# Nanobody substitutions against a VbhA domain protein

The target is an antitoxin VbhA domain-containing protein from Rothia, possibly a single domain of it.

Target sequence: MAEYFDLPERYPELFAQLNDKQKRGITQTLASAWLEGYTHSREEVAQLIDLELGRITFEEYKQKTLDRIASRRNLEESE

Starting nanobody, numbered sequentially along the chain: DVQLQESGGGLVQAGGSLRLSCAASGSISDFLIVGWWRQAPGKEREFVARIGSSGNTHLADSVKGRFTISIDSAENTLALQMNRLKPEDTAVYYCFALDKRLYWGQGTQVTVSS

Every structure and binding outcome here comes from a computer prediction, and none is measured in the laboratory.

## Trial 1: L98W + R101P + L102I

We begin in the nanobody's CDR3, exchanging two leucines for tryptophan and isoleucine, and an arginine for proline. The starting design, our first reference, has no reliable placement on the target, so we cannot say what these residues touch.

The variant comes out behind in the prediction and is set aside. Its placement is uncertain too, leaving no contacts to explain the result.

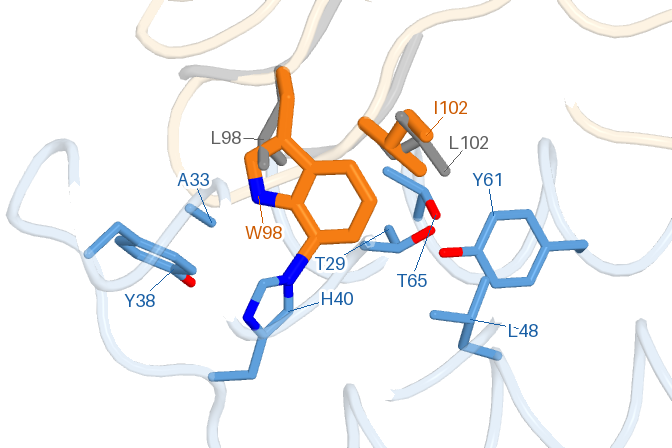
L98W and L102I near target Tyr38, His40 and Tyr61, with the old binder laid onto the new pose, old side chains gray, new ones orange and target residues blue. Dashes in these pictures mark polar contacts in a single prediction; the text goes by what most predictions agree on, which may be fewer bonds.

## Trial 2: L32K + I33L + L98F

Now CDR1 receives a positive charge and a differently branched side chain, while CDR3 receives an aromatic ring. The original residues have no dependable partners.

This combination is inferior by the score, and we drop it. The model still cannot settle on a binding arrangement, so the cause is unclear.

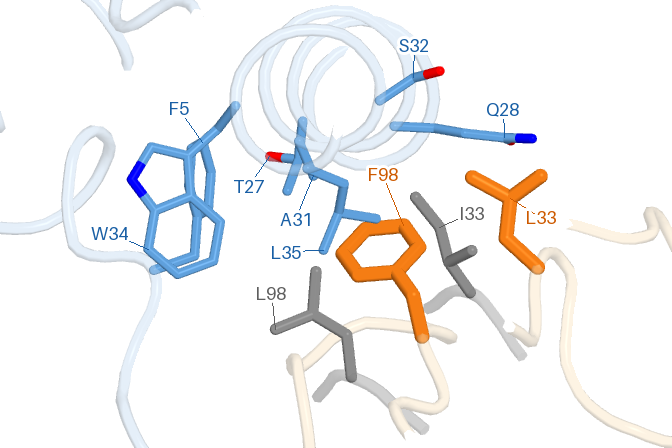
L98F and I33L with target Phe5, Ala31, Trp34 and Leu35.

## Trial 3: R101N

What about changing Arg101 alone? This CDR3 residue, with no established contact, becomes a shorter, neutral asparagine.

The substitution is predicted to diminish binding, so arginine stays. With neither design docked convincingly, we cannot trace the loss to an interaction.

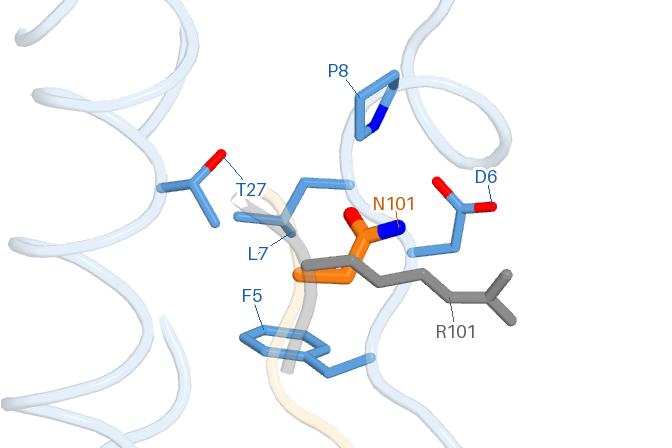
R101N near target Phe5, Asp6 and Pro8, with the old binder laid onto the new pose.

## Trial 4: I33T + L98F

Here phenylalanine at 98 in CDR3 is paired with a small, polar threonine at 33 in CDR1. We still have no trustworthy contacts for either old residue.

The pair comes out behind in the prediction, and the reference is unchanged. Again, the pose is too uncertain to suggest why.

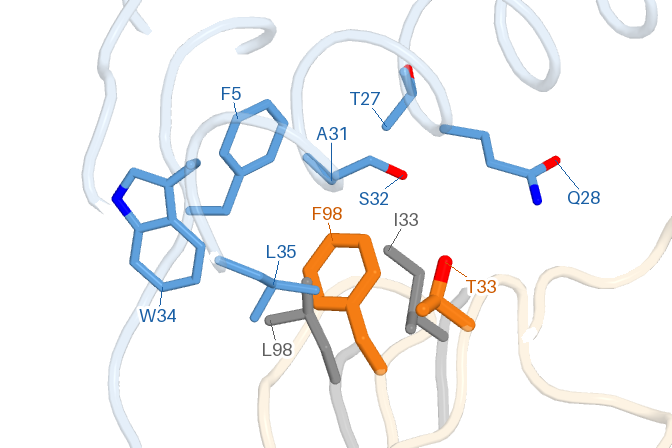
L98F and I33T with target Ala31, Ser32, Trp34 and Leu35.

## Trial 5: S53N + S54E + H58F

Let's turn to CDR2, where two serines and a histidine, all without known partners, become asparagine, glutamate and phenylalanine.

Together they are predicted to boost binding, and this becomes the reference. Now we have a pose to read. Asn53 hydrogen-bonds to the target's Gln28, while Glu54 lies against the target's Arg24 and forms a salt bridge with it. Phe58 finds no consistent partner. The polar contacts plausibly anchor the loop on this helix, although we cannot divide the credit among the substitutions.

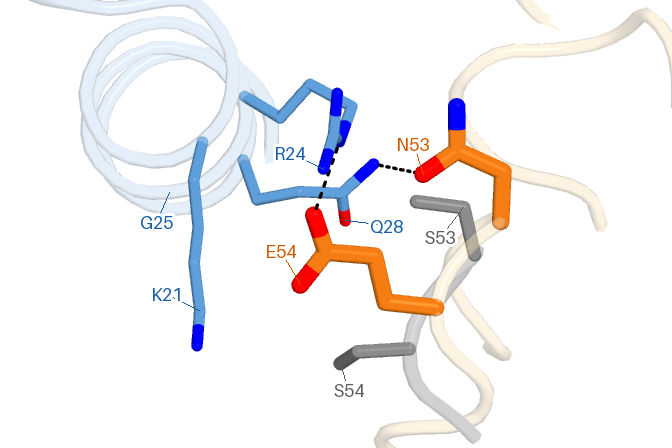
S53N and S54E with target Lys21, Arg24, Gly25 and Gln28.

## Trial 6: L32N

In this pose, Leu32 of CDR1 rests against the target's Phe5, Thr27 and Ala31 and makes a backbone hydrogen bond with its Gln28. We substitute asparagine, similar in size but polar.

The variant is far inferior by the score, so leucine stays. The pose becomes unreliable. A likely reason is that an amide gives up water at this largely nonpolar patch and gets little in return.

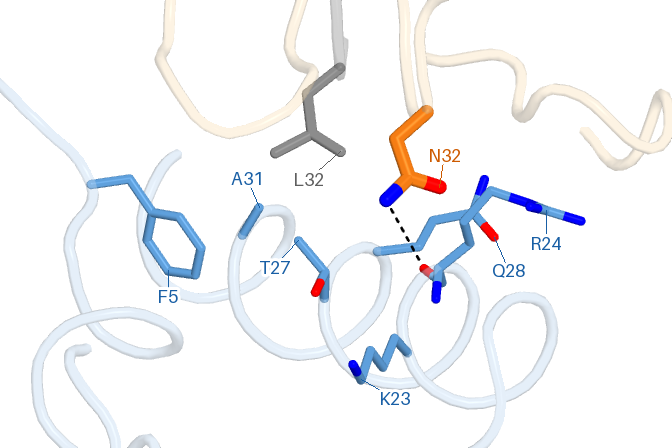
L32N with target Phe5, Thr27, Gln28 and Ala31.

## Trial 7: L102K

Leu102, in CDR3, touches the target's Trp34 and Leu35. Lysine offers a longer, flexible chain with a charged tip.

Lysine comes out ahead in the prediction and joins the reference. It keeps the contact with target Trp34 and loses the one with Leu35. Perhaps its hydrocarbon stem suits the tryptophan ring while its tip stays in water, but the contacts alone do not explain the gain.

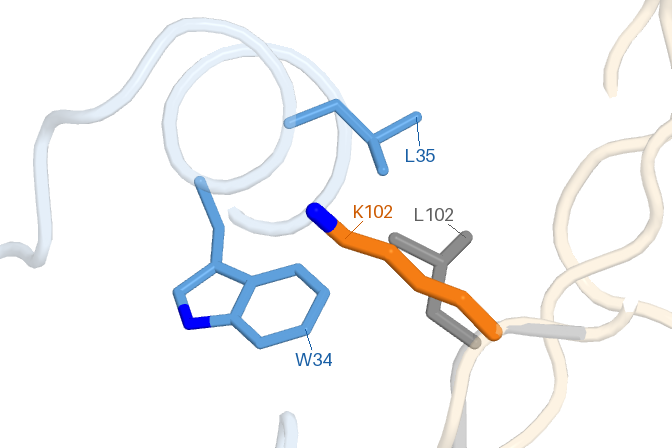
L102K with target Trp34 and Leu35.

## Trial 8: K100E + R101K

Nearby, the nanobody's Lys100 forms a salt bridge with target Glu9 and a backbone-to-backbone hydrogen bond with target Phe5. Its neighbor Arg101 only grazes target Glu3. We reverse the first charge and preserve the second.

The pair is predicted to diminish binding sharply, and we discard it. No dependable pose remains. Repulsion between the new glutamate and target Glu9 is the natural suspect, though Lys101 may contribute.

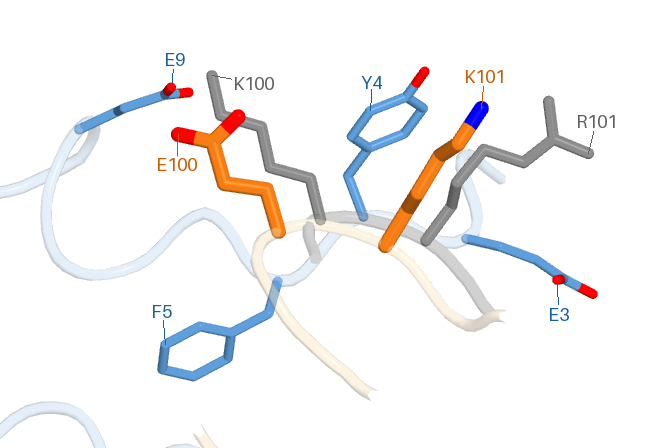
K100E and R101K with target Glu3, Tyr4, Phe5 and Glu9.

## Trial 9: I33F + N53R + F96W

This trial enlarges a residue in each CDR. Ile33 contacts the target's Ala31 and Leu35, Asn53 hydrogen-bonds to its Gln28, and Phe96 also leans on its Leu35.

The variant comes out far behind in the prediction and goes no further. The model can no longer place it with confidence. Larger rings may crowd target Leu35, and arginine may be repelled by target Arg24, but we cannot separate those effects.

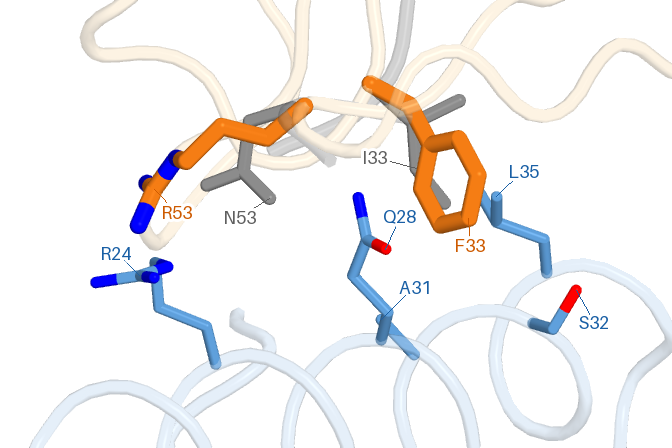
I33F and N53R with target Arg24, Gln28, Ala31 and Leu35.

## Trial 10: T57I

Thr57, in CDR2, has no lasting contact with the target. Isoleucine keeps its branched shape and removes its hydroxyl.

The result is superior by the score, and we carry it forward. Ile57 makes no steady contact either, but its neighbors gain some: Glu54 now packs against target Gln28, and Asn56 hydrogen-bonds to that same glutamine. The benefit is probably indirect, through the shape of the loop.

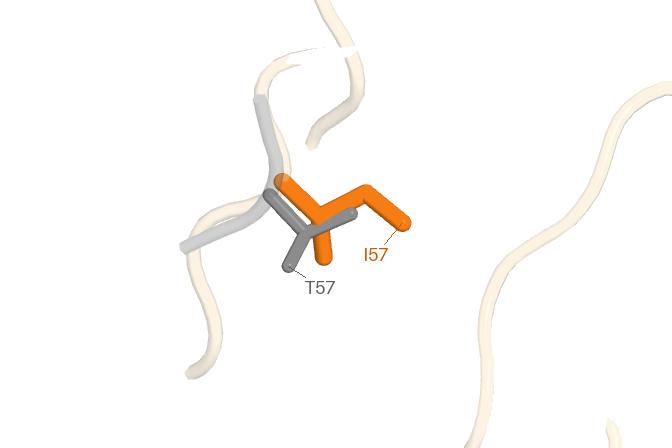
T57I, with no target residue close enough to be drawn.

## Trial 11: L98V

Back in CDR3, Leu98 reaches both Trp34 and Leu35 on the target. Valine is also hydrophobic, but one carbon shorter.

This small trim is predicted to diminish binding greatly, so we keep leucine. Val98 touches target Trp34 but no longer Leu35, which the nanobody's Lys102 picks up instead. It appears that position 98 needs enough reach to cover both.

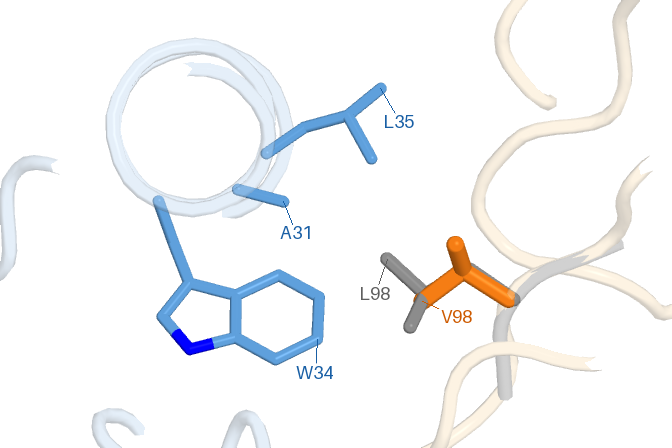
L98V with target Ala31, Trp34 and Leu35.

## Trial 12: L32V + N56L

We return to Leu32 in CDR1, lying against target Phe5, Thr27 and Ala31, with its backbone bond to Gln28. It becomes valine. In CDR2, Asn56, which packs against and hydrogen-bonds to target Gln28, becomes leucine.

The pair comes out ahead in the prediction, giving us a new reference. Val32 touches target Thr27 and Gln28, while Leu56 lies against that glutamine and makes a backbone hydrogen bond with it. The nanobody's Asn53 gives up a hydrogen bond to Gln28, but Ile33 gains contact with target Ser32, and Arg50 gains a hydrogen bond to that serine and packing against target Glu36. The loops seem to seat better along the helix, though either substitution could be responsible.

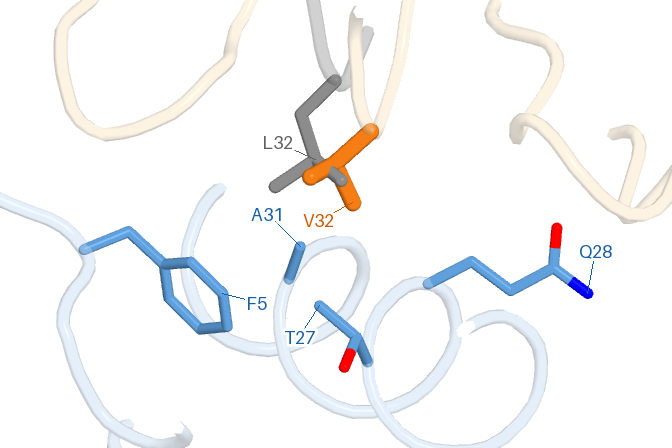
L32V with target Phe5, Thr27, Gln28 and Ala31.

## Trial 13: I57T + K100R

Ile57 in CDR2, still without a steady partner, reverts to threonine. Lys100 in CDR3, paired with target Glu9 and the backbone of target Phe5, becomes arginine.

By the score this variant is far inferior, and the reference stands. Arg100 retains the backbone bond but loses the salt bridge and packing with Glu9. The nanobody's Val32 and Asn53 also lose interactions with target Gln28, and Arg50 loses packing against target Glu36. Positive charge alone may not suffice at 100, but the reversion undoes an earlier gain and clouds that reading.

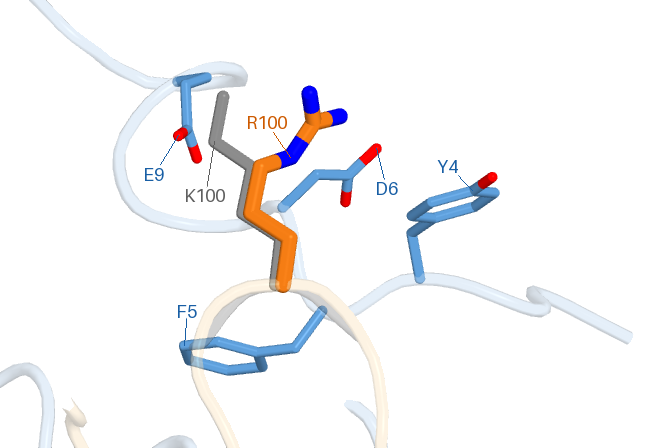
K100R with target Tyr4, Phe5, Asp6 and Glu9.

## Trial 14: G52T + E54Y + R101F

In CDR2, Gly52 just brushes target Gln28. Glu54 forms salt bridges with target Lys21 and Arg24, packs along Arg24, Gly25 and Gln28, and makes a backbone hydrogen bond with Gln28. In CDR3, Arg101 rests on target Tyr4. They become threonine, tyrosine and phenylalanine, respectively.

The prediction puts this set far behind, so none is kept. Thr52 gains a hydrogen bond and packing with target Gln28, and Phe101 still touches target Tyr4. Tyr54, however, contacts only target Lys21, and the nanobody's Arg50 lets go of target Ser32. The lost salt bridges probably matter, although this trial does not isolate them.

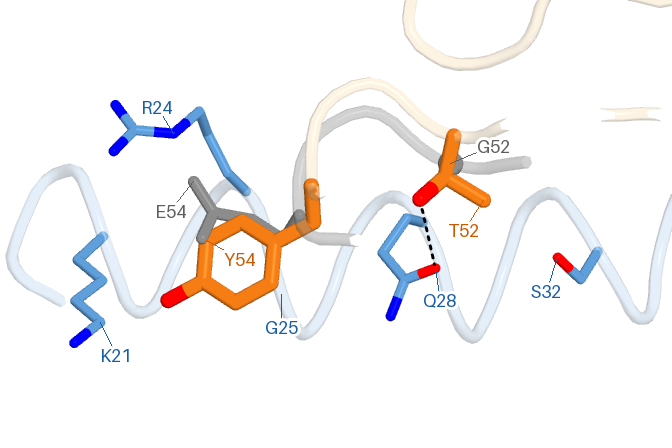
E54Y and G52T with target Lys21, Arg24, Gln28 and Ser32.

## Trial 15: G55P

Gly55, in CDR2, makes a backbone hydrogen bond with target Gln28. We exchange the most flexible residue for the most constrained.

Proline is predicted to diminish binding, and glycine stays. Pro55 only skims the glutamine. The nanobody's Glu54 gains packing against target Lys21, but Arg50 loses its hydrogen bond to target Ser32, and Asn53 slips off target Arg24. Proline has no backbone amide hydrogen and restricts the turn, which could explain both the missing bond and the shifted neighbors.

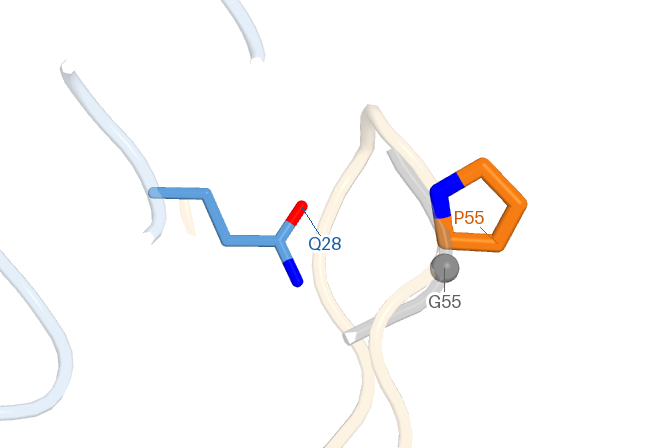
G55P with target Gln28.

## Trial 16: F96Y

Phe96, at the base of CDR3, packs against target Leu35. Tyrosine adds just a hydroxyl.

That addition leaves the design far inferior by the score, and we retain phenylalanine. Tyr96 still touches the leucine, while the nanobody's Asn53 loses contact with target Arg24. The contacts hardly account for so large a drop, though a hydroxyl without a partner may be costly in a nonpolar spot.

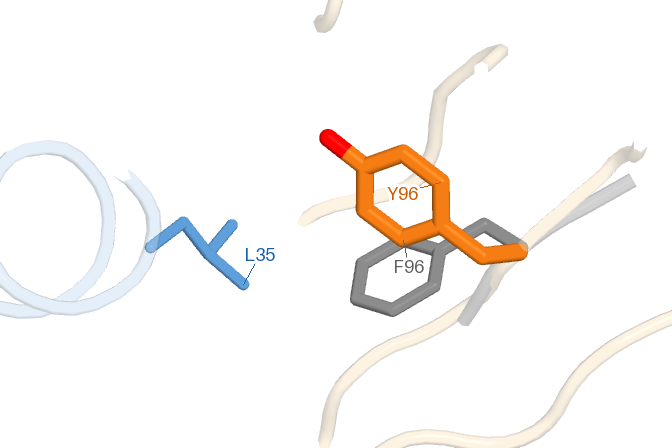
F96Y with target Leu35.

## Trial 17: K102L

Lys102 in CDR3 lies against target Trp34. What happens if we restore the original leucine, now that other positions have changed?

The reversion comes out far behind in the prediction, so lysine remains. Leu102 touches target Leu35 instead of Trp34. The nanobody's Leu98 gains contact with target Phe5, but Gly55 loses its backbone bond to target Gln28. Both comparisons favor lysine, perhaps because it lets the whole nanobody sit better.

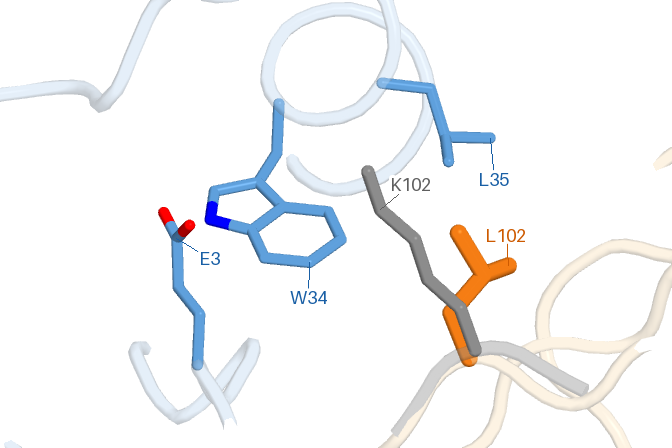
K102L with target Glu3, Trp34 and Leu35.

## Trial 18: V32Q + G52S

Val32 in CDR1 touches target Thr27 and Gln28, and Gly52 in CDR2 makes only glancing contact with that glutamine. Both receive larger, polar replacements.

A steep loss of binding is predicted, and the reference holds. The pose is no longer reliable. Gln32 echoes the earlier asparagine, suggesting that amides fit poorly here, but Ser52 could also disturb its loop.

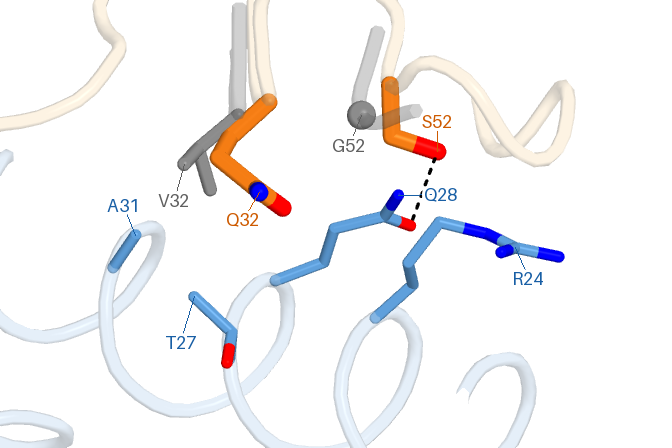
V32Q and G52S with target Arg24, Thr27, Gln28 and Ala31.

## Trial 19: R50Y + G52M + L56W

In CDR2, Arg50 hydrogen-bonds to target Ser32 and forms a salt bridge with target Glu36, packing against both. Gly52 grazes target Gln28, which Leu56 engages through packing and a backbone bond. All three become bulky, uncharged residues.

The variant is far inferior by the score and is not kept. It has no convincing placement. Losing the charge pair and crowding target Gln28 are both plausible causes.

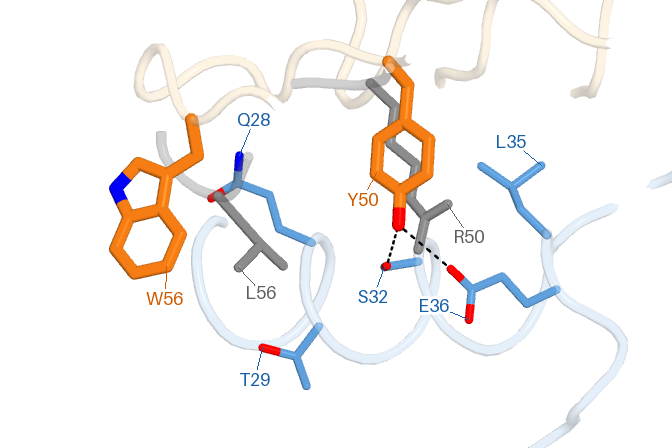
R50Y and L56W with target Gln28, Ser32, Leu35 and Glu36.

## What the predictions favor

The best design comes from trial 12 and carries L32V + S53N + S54E + N56L + T57I + H58F + L102K. It is far superior to the start by the score, with a confidently modelled interface.

Final sequence: DVQLQESGGGLVQAGGSLRLSCAASGSISDFVIVGWWRQAPGKEREFVARIGNEGLIFLADSVKGRFTISIDSAENTLALQMNRLKPEDTAVYYCFALDKRKYWGQGTQVTVSS

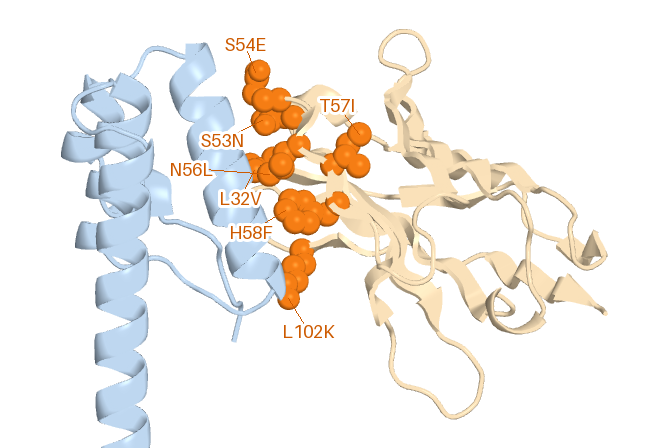
The whole final complex, with the target pale blue, the binder pale orange and side chains that differ from the start as orange spheres.

So what does this target want? The predictions favor matched charges: the nanobody's Glu54 facing target Lys21 and Arg24, Arg50 facing target Glu36 and Ser32, and Lys100 facing target Glu9. Target Gln28 gathers backbone hydrogen bonds with the nanobody's Asn53, Glu54, Gly55 and Leu56, a stretch that seems to benefit from glycine at 55 and, indirectly, isoleucine at 57.

They also favor closely fitted nonpolar side chains: the nanobody's Val32 against target Thr27, and Ile33, Phe96 and Leu98 around target Leu35. Lysine is preferred to leucine at 102, beside target Trp34.

Single substitutions argue against asparagine at 32, proline at 55, tyrosine at 96 and valine at 98. Combined substitutions suggest, less firmly, avoiding any side chain at 52, extra bulk at 33, and replacement of the charged residues at 50, 54 and 100.